Student: The target is the sporulation protein YabP from Lachnospiraceae, or possibly one domain of it. The site lies mostly along its strands, and the binder is an antibody Fv.

Target sequence: MEEQRQRAKPHKVMLDKRAHAMISGVQEVVSFDEKEVILETEQGTLTIKGEDLKVSRLTVEQGEVDIGGRMDSFVYSESRGRKAQGESFLGRLFK

Starting design: VH: EVQLQQSGAELVRPGASVKLSCTTSGFTIKDYNIHWVKQRPEQGLEWIGRLLTRVDKAKYDPKFQGKATITVDTSSNTAYLHLSSLTSEDTAVYYCDGYRFLNMLTYWGPGTSVTVSS VL: DIVMTQSPSSLTVTTGEKVTMTCKSSQSLDDLFEGINALTWYQQKPGQSPKLLIYWGSRRASGVPDRFTGSGSGTDFTLSISGVQAEDLAVYYCQNNYGSPFTFGAGTKLELK

Folding the sequences together gives this model.
Amino acid sequence: MEEQRQRAKPHKVMLDKRAHAMISGVQEVVSFDEKEVILETEQGTLTIKGEDLKVSRLTVEQGEVDIGGRMDSFVYSESRGRKAQGESFLGRLFK
Amino acid sequence: EVQLQQSGAELVRPGASVKLSCTTSGFTIKDYNIHWVKQRPEQGLEWIGRLLTRVDKAKYDPKFQGKATITVDTSSNTAYLHLSSLTSEDTAVYYCDGYRFLNMLTYWGPGTSVTVSS
Amino acid sequence: DIVMTQSPSSLTVTTGEKVTMTCKSSQSLDDLFEGINALTWYQQKPGQSPKLLIYWGSRRASGVPDRFTGSGSGTDFTLSISGVQAEDLAVYYCQNNYGSPFTFGAGTKLELK
Repeated sequence: MEEQRQRAKPHKVMLDKRAHAMISGVQEVVSFDEKEVILETEQGTLTIKGEDLKVSRLTVEQGEVDIGGRMDSFVYSESRGRKAQGESFLGRLFK
Repeated sequence: EVQLQQSGAELVRPGASVKLSCTTSGFTIKDYNIHWVKQRPEQGLEWIGRLLTRVDKAKYDPKFQGKATITVDTSSNTAYLHLSSLTSEDTAVYYCDGYRFLNMLTYWGPGTSVTVSS
Repeated sequence: DIVMTQSPSSLTVTTGEKVTMTCKSSQSLDDLFEGINALTWYQQKPGQSPKLLIYWGSRRASGVPDRFTGSGSGTDFTLSISGVQAEDLAVYYCQNNYGSPFTFGAGTKLELK
């Protein structure tokens, strides 16, 4: 069985007024605090930076995360496919 | 049949360093955050730090900064805890714990005993 | 740092009794996740590794009997065991999962008469 990938919605981000983000296709909440949320998605690791960030909704079965606060940036690194893990070199991006 | 295996007991002298290992089987270590926890004899649990393996970022309890270093080798599915400048206060069992938030999966290793004596 | 204070430090009870123990945090544990308390309870039986018991303040982990109930919010949390059984002999720890350092309480030791 292809574990949780079979049930995940496509990855999408809807951002309203830079104050509310509705995110689907989330495979893990890697880290969170008031200034940074790190999510694993089928399209790679998404780092969200901002101020007063709060997770207002989390649906475990559907992989949906809603984030409130002021959002400053949405940055993706390395594409996370099981087979494609090494194909994208985004994870080796150094700055 | 998911499990964490930890390296064997260590008997070391004061001032030395030790590197403990935690190897996963049945899952890919990069998919989990790795925590390390100390438990002195007949004492409670003490959080050392954790590594966000996906982005290779660690945080530590201030008490362990300079004492402990957590690393991972994803090719061997192994996390490490390095302890430096050992004293008798470091005599303890050290647990690794693999953690995923969304699935609420947690896998504790069996612990590694470290004894620091002269 | 978030300080986790557990009480009492130990309890001695008879099989079948109800047991209640508390965990207080120096900061609220519910501000980052609406409807989720970032508080975990572990059970550690003698000679064993800790085992997940309750997560998010009130959710039982897989395989945990219904007699275990986690409750509370903000800074005040309770673990209750209805009808304590012999196999419940253990030390119970709470842990803040809200922010680093992810500190543990000192534990509550449950003993049977």

How do they meet?

Tutor: All structures and binding outcomes here come from computation, not measurement. Numbering runs sequentially along each chain. Heavy-chain loops lie along target V26 to S31, while light-chain loops meet target F32 and the stretch from V55 to V60.

Student: What does the first round, heavy-chain F101Y+L102N with light-chain N97A, do?

Tutor: It is strongly disfavored by the calculation. Heavy-chain F101 and L102 originally touch target L58 and hydrogen-bond to E28 through their backbones, while light-chain N97 has no stable contact. The variant cannot be placed reliably, but added polarity may suit this greasy patch poorly.

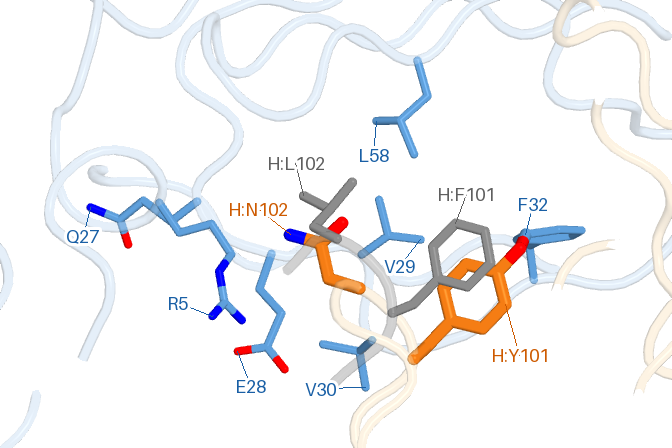
Heavy-chain F101Y+L102N near target E28, V29 and L58, with old side chains gray, new ones orange and target residues blue. Throughout, dashed lines are the polar contacts of just the one model drawn; the text follows the consensus of the predictions, so the two can differ.

Student: And heavy-chain N33P+L102M with light-chain F33H?

Tutor: Predicted binding falls sharply, leaving no dependable pose. Proline cannot donate the hydrogen bond that heavy-chain N33 makes to the target V30 backbone. Histidine is also more polar than light-chain F33, which rests against target F32, V55 and L58. Any of the substitutions could be responsible.

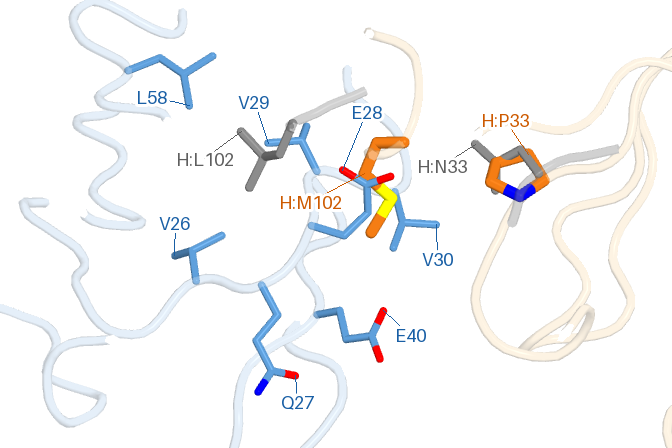
Heavy-chain N33P+L102M, overlaid on the earlier pose near target E28, V30 and L58.

Student: What about heavy-chain N33Y+L52Q?

Tutor: The calculation heavily disfavors it. The geometry is uncertain, but tyrosine may crowd the backbone of target V30, and glutamine replaces a leucine nestled against target V30 and S31.

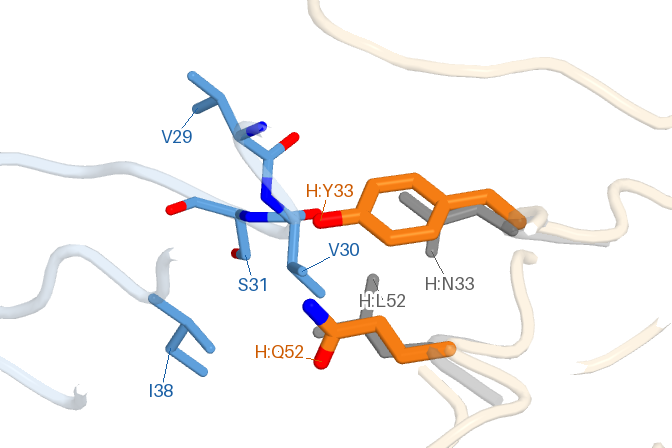
Heavy-chain N33Y+L52Q, overlaid on the earlier pose near target V30 and S31.

Student: How does heavy-chain D31R+N33L with light-chain F33M fare?

Tutor: It is predicted to diminish binding greatly, with no trustworthy placement. Removing heavy-chain D31 might ease repulsion from target E40, but the other substitutions give up a hydrogen-bonding amide and an aromatic ring.

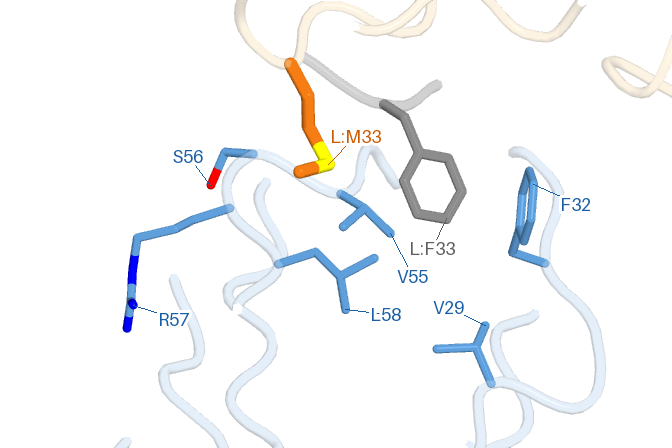
Light-chain F33M, overlaid on the earlier pose near target F32, V55 and L58.

Student: And heavy-chain L102F+N103G with light-chain F33H?

Tutor: Computed binding is far weaker, and the arrangement is unresolved. Side chains on both chains change beside target L58. Heavy-chain N103 has no lasting contact, though glycine could loosen its loop.

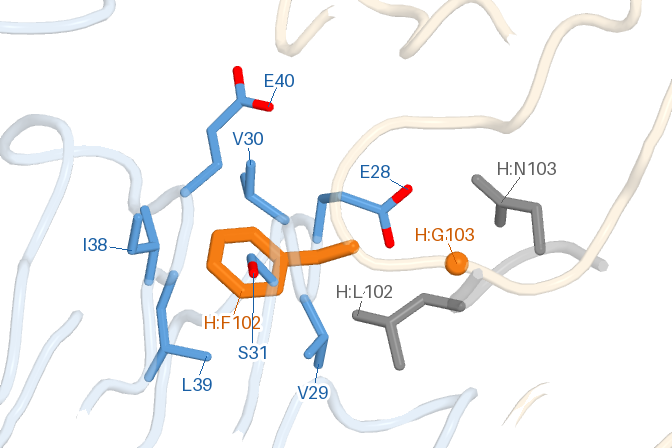
Heavy-chain L102F+N103G, overlaid on the earlier pose near target E28, V30 and E40.

Student: What happens with heavy-chain L52F+V55F?

Tutor: This too is strongly disfavored by the calculation, so the starting design remains the running best. The leucine meets target V30 and S31, and the valine meets target I38. Rings may be too bulky, though no reliable structure confirms that.

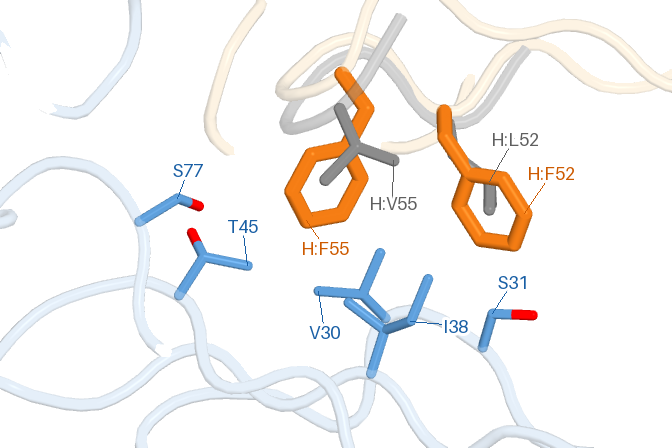
Heavy-chain L52F+V55F, overlaid on the earlier pose near target V30, S31 and I38.

Student: What about heavy-chain L105I alone?

Tutor: It is predicted to boost binding and becomes the running best. Neither side chain consistently touches the target, and light-chain F33 loses contact with target L58, so the contacts do not explain the gain.

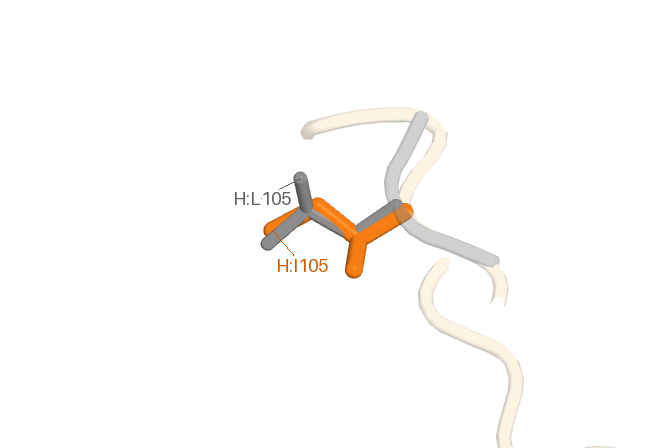
Heavy-chain L105I, with no target residue close enough to draw.

Student: And heavy-chain R54Y on that background?

Tutor: Expected binding drops steeply. In the running best, this arginine forms a salt bridge with target E40 and leans on T45. Tyrosine yields no credible pose, perhaps because of the lost charge or the ring's shape.

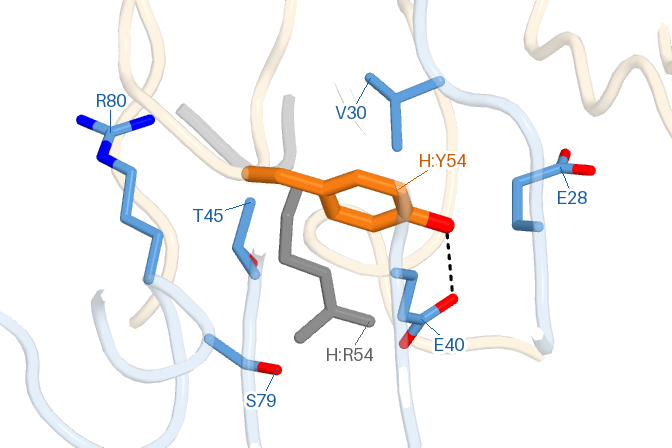
Heavy-chain R54Y near target E40, T45 and R80.

Student: How about heavy-chain R54V with light-chain E34P?

Tutor: Predicted binding is about unchanged, so neither is kept. Valine trades the salt bridge for packing against target V30. Proline loses a backbone hydrogen bond to target V55 but lies along V55 to R57, and light-chain D31 gains a salt bridge with target K54. Heavy-chain position 54 apparently can do without a charge here.

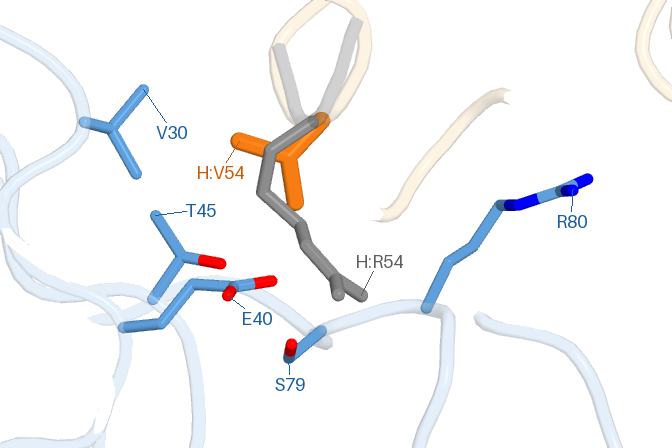
Heavy-chain R54V near target V30, E40 and T45.

Student: What does heavy-chain K30R+R54V with light-chain L32F do?

Tutor: The calculation favors it, and all three join the running best. Light-chain F32 keeps the leucine's contact with target F32 and its backbone bond to V55, and adds packing on target D33 and L53 to V55. Heavy-chain K30 only grazes the target, whereas R30 takes over the salt bridge to target E40, with heavy-chain V54 against target V30 and E40. The credit cannot be divided.

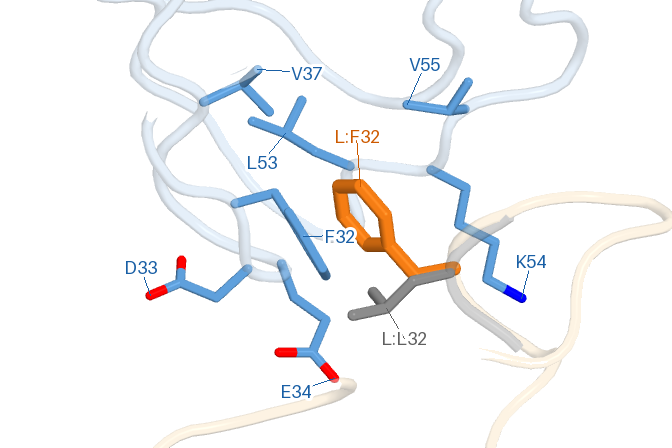
Light-chain L32F near target F32, D33, L53, K54 and V55.

Student: And then light-chain F32I?

Tutor: That is predicted to diminish binding, so phenylalanine stays. Isoleucine retains the backbone bond but no longer reaches target D33, L53 or K54, suggesting that a broad ring covers this surface better.

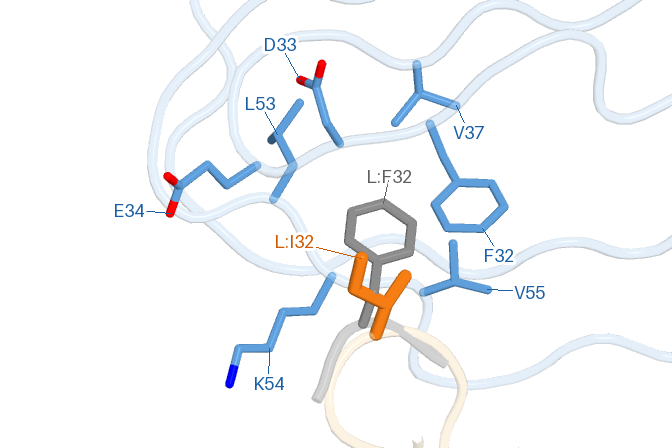
Light-chain F32I near target F32, L53, K54 and V55.

Student: What about heavy-chain N33F+L102F?

Tutor: It is heavily disfavored by the calculation, with no clear binding mode. The first ring cannot hydrogen-bond to target V30, and the second may fit poorly where leucine meets target L58 and V60.

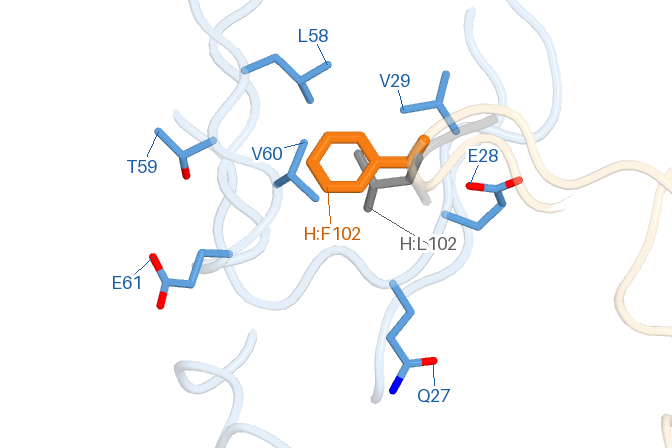
Heavy-chain L102F, overlaid on the earlier pose near target E28, L58 and V60.

Student: How does the round with light-chain A38L+S100T go?

Tutor: It is predicted to boost binding greatly and becomes the running best. Leucine reaches target F32, where alanine has no stable contact, while neither serine nor threonine steadily engages the target. Heavy-chain R30 also gains a hydrogen bond to the target R80 backbone. Extra hydrophobic cover is a plausible cause, though the leucine is not tested alone.

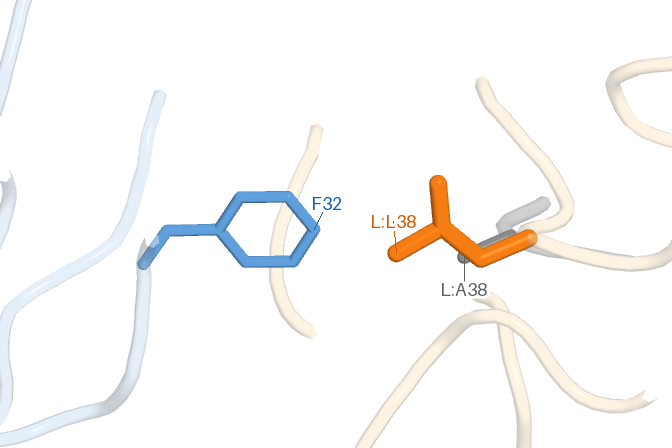
Light-chain A38L beside target F32.

Student: And heavy-chain M104I with light-chain E34P?

Tutor: The calculation is essentially indifferent, and the running best stands. Heavy-chain position 104 has no steady partner either way. Proline again sacrifices the backbone bond to target V55, perhaps offset by its own packing and by new bonds from light-chain D31 to target K54.

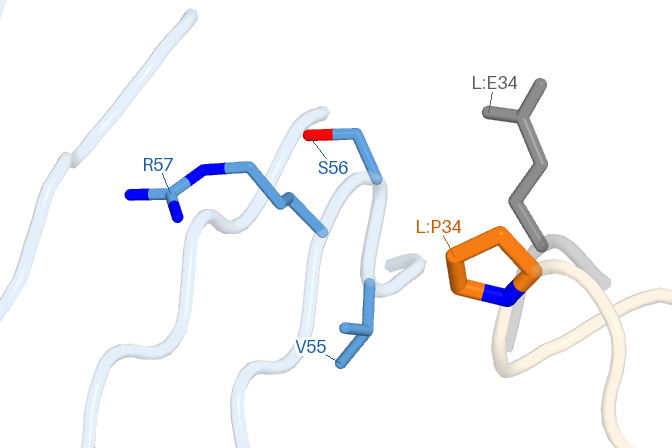
Light-chain E34P near target V55, S56 and R57.

Student: What about light-chain D30S+E34P?

Tutor: Modelled binding holds level, so the pair is not adopted. Light-chain position 30 makes no consistent contact before or after, and proline rests on target V55 and S56. Heavy-chain K57 gains a salt bridge with target E36, while the bond to target R80 disappears.

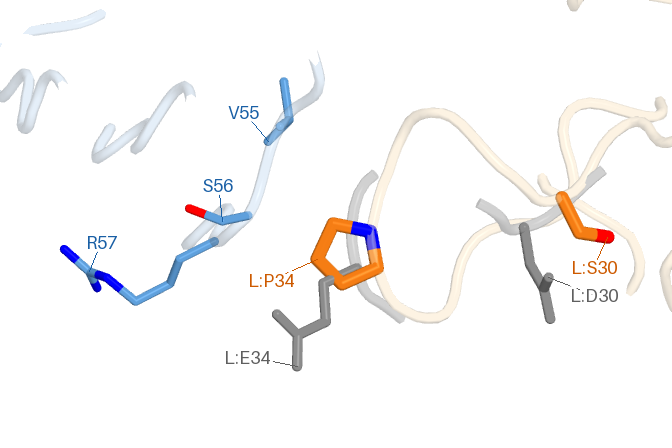
Light-chain D30S+E34P near target V55, S56 and R57.

Student: And heavy-chain N103F+M104I with light-chain E34P?

Tutor: The prediction hardly moves, and nothing is carried forward. Phenylalanine packs against target V60 and E61, where asparagine only brushes V60, and the other substitutions behave as before. Lost contacts with target R80 and L58 may cancel any benefit.

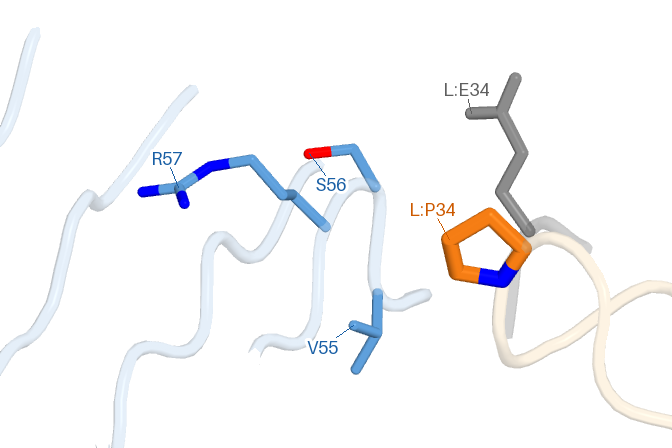
Light-chain E34P beside target V55, S56 and R57.

Student: What does heavy-chain N33K+L102R do?

Tutor: It is predicted to diminish binding severely. Lysine forms a salt bridge with target E28 and bonds to the backbone of V29 instead of V30. Arginine hydrogen-bonds to the target backbone at V26, V60 and E61 but loses leucine's contact with L58. Burying these charges may cost more than the new bonds repay.

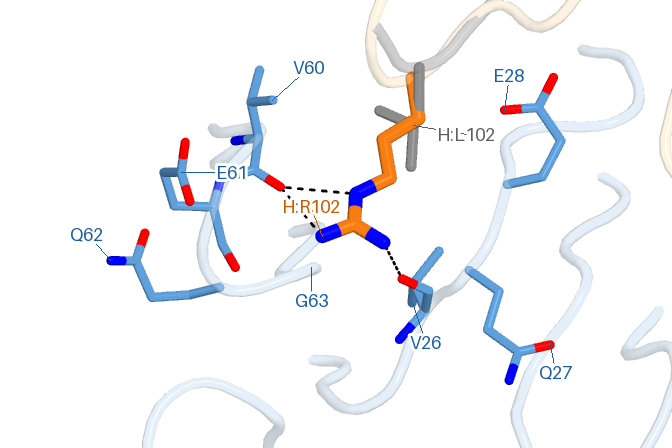
Heavy-chain L102R near target V26, E28, V60 and E61.

Student: Which design comes out best overall?

Tutor: The one carrying heavy-chain K30R+R54V+L105I and light-chain L32F+A38L+S100T. The calculation strongly favors it over the start, and its interface is confidently predicted.

Final design: VH: EVQLQQSGAELVRPGASVKLSCTTSGFTIRDYNIHWVKQRPEQGLEWIGRLLTVVDKAKYDPKFQGKATITVDTSSNTAYLHLSSLTSEDTAVYYCDGYRFLNMITYWGPGTSVTVSS VL: DIVMTQSPSSLTVTTGEKVTMTCKSSQSLDDFFEGINLLTWYQQKPGQSPKLLIYWGSRRASGVPDRFTGSGSGTDFTLSISGVQAEDLAVYYCQNNYGTPFTFGAGTKLELK

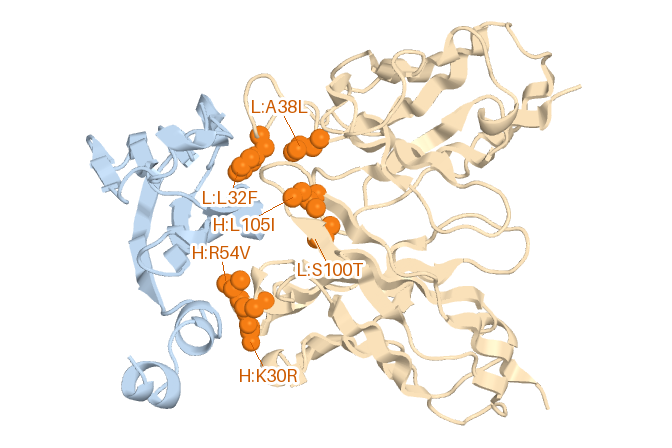
The final complex, with the target pale blue, the binder pale orange and side chains that differ from the start as orange spheres.

Student: So what does this target want from a binder?

Tutor: The predictions favor hydrophobic cover around target F32 and V55, from phenylalanines at light-chain 32 and 33 and probably leucine at 38. They also favor keeping heavy-chain F101 and L102, which pair nonpolar packing with backbone bonds to target E28, and the small amide of heavy-chain N33 at target V30. Heavy-chain R30 with V54 suits the edge near target E40 and R80, while light-chain 34 accepts proline without evident gain.

They argue against tyrosine at heavy-chain 54, paired rings at heavy-chain 52 and 55, and isoleucine at light-chain 32. Every replacement of heavy-chain N33, F101 or L102, or of light-chain F33, is also disfavored, though always alongside other substitutions, so their individual importance remains an inference.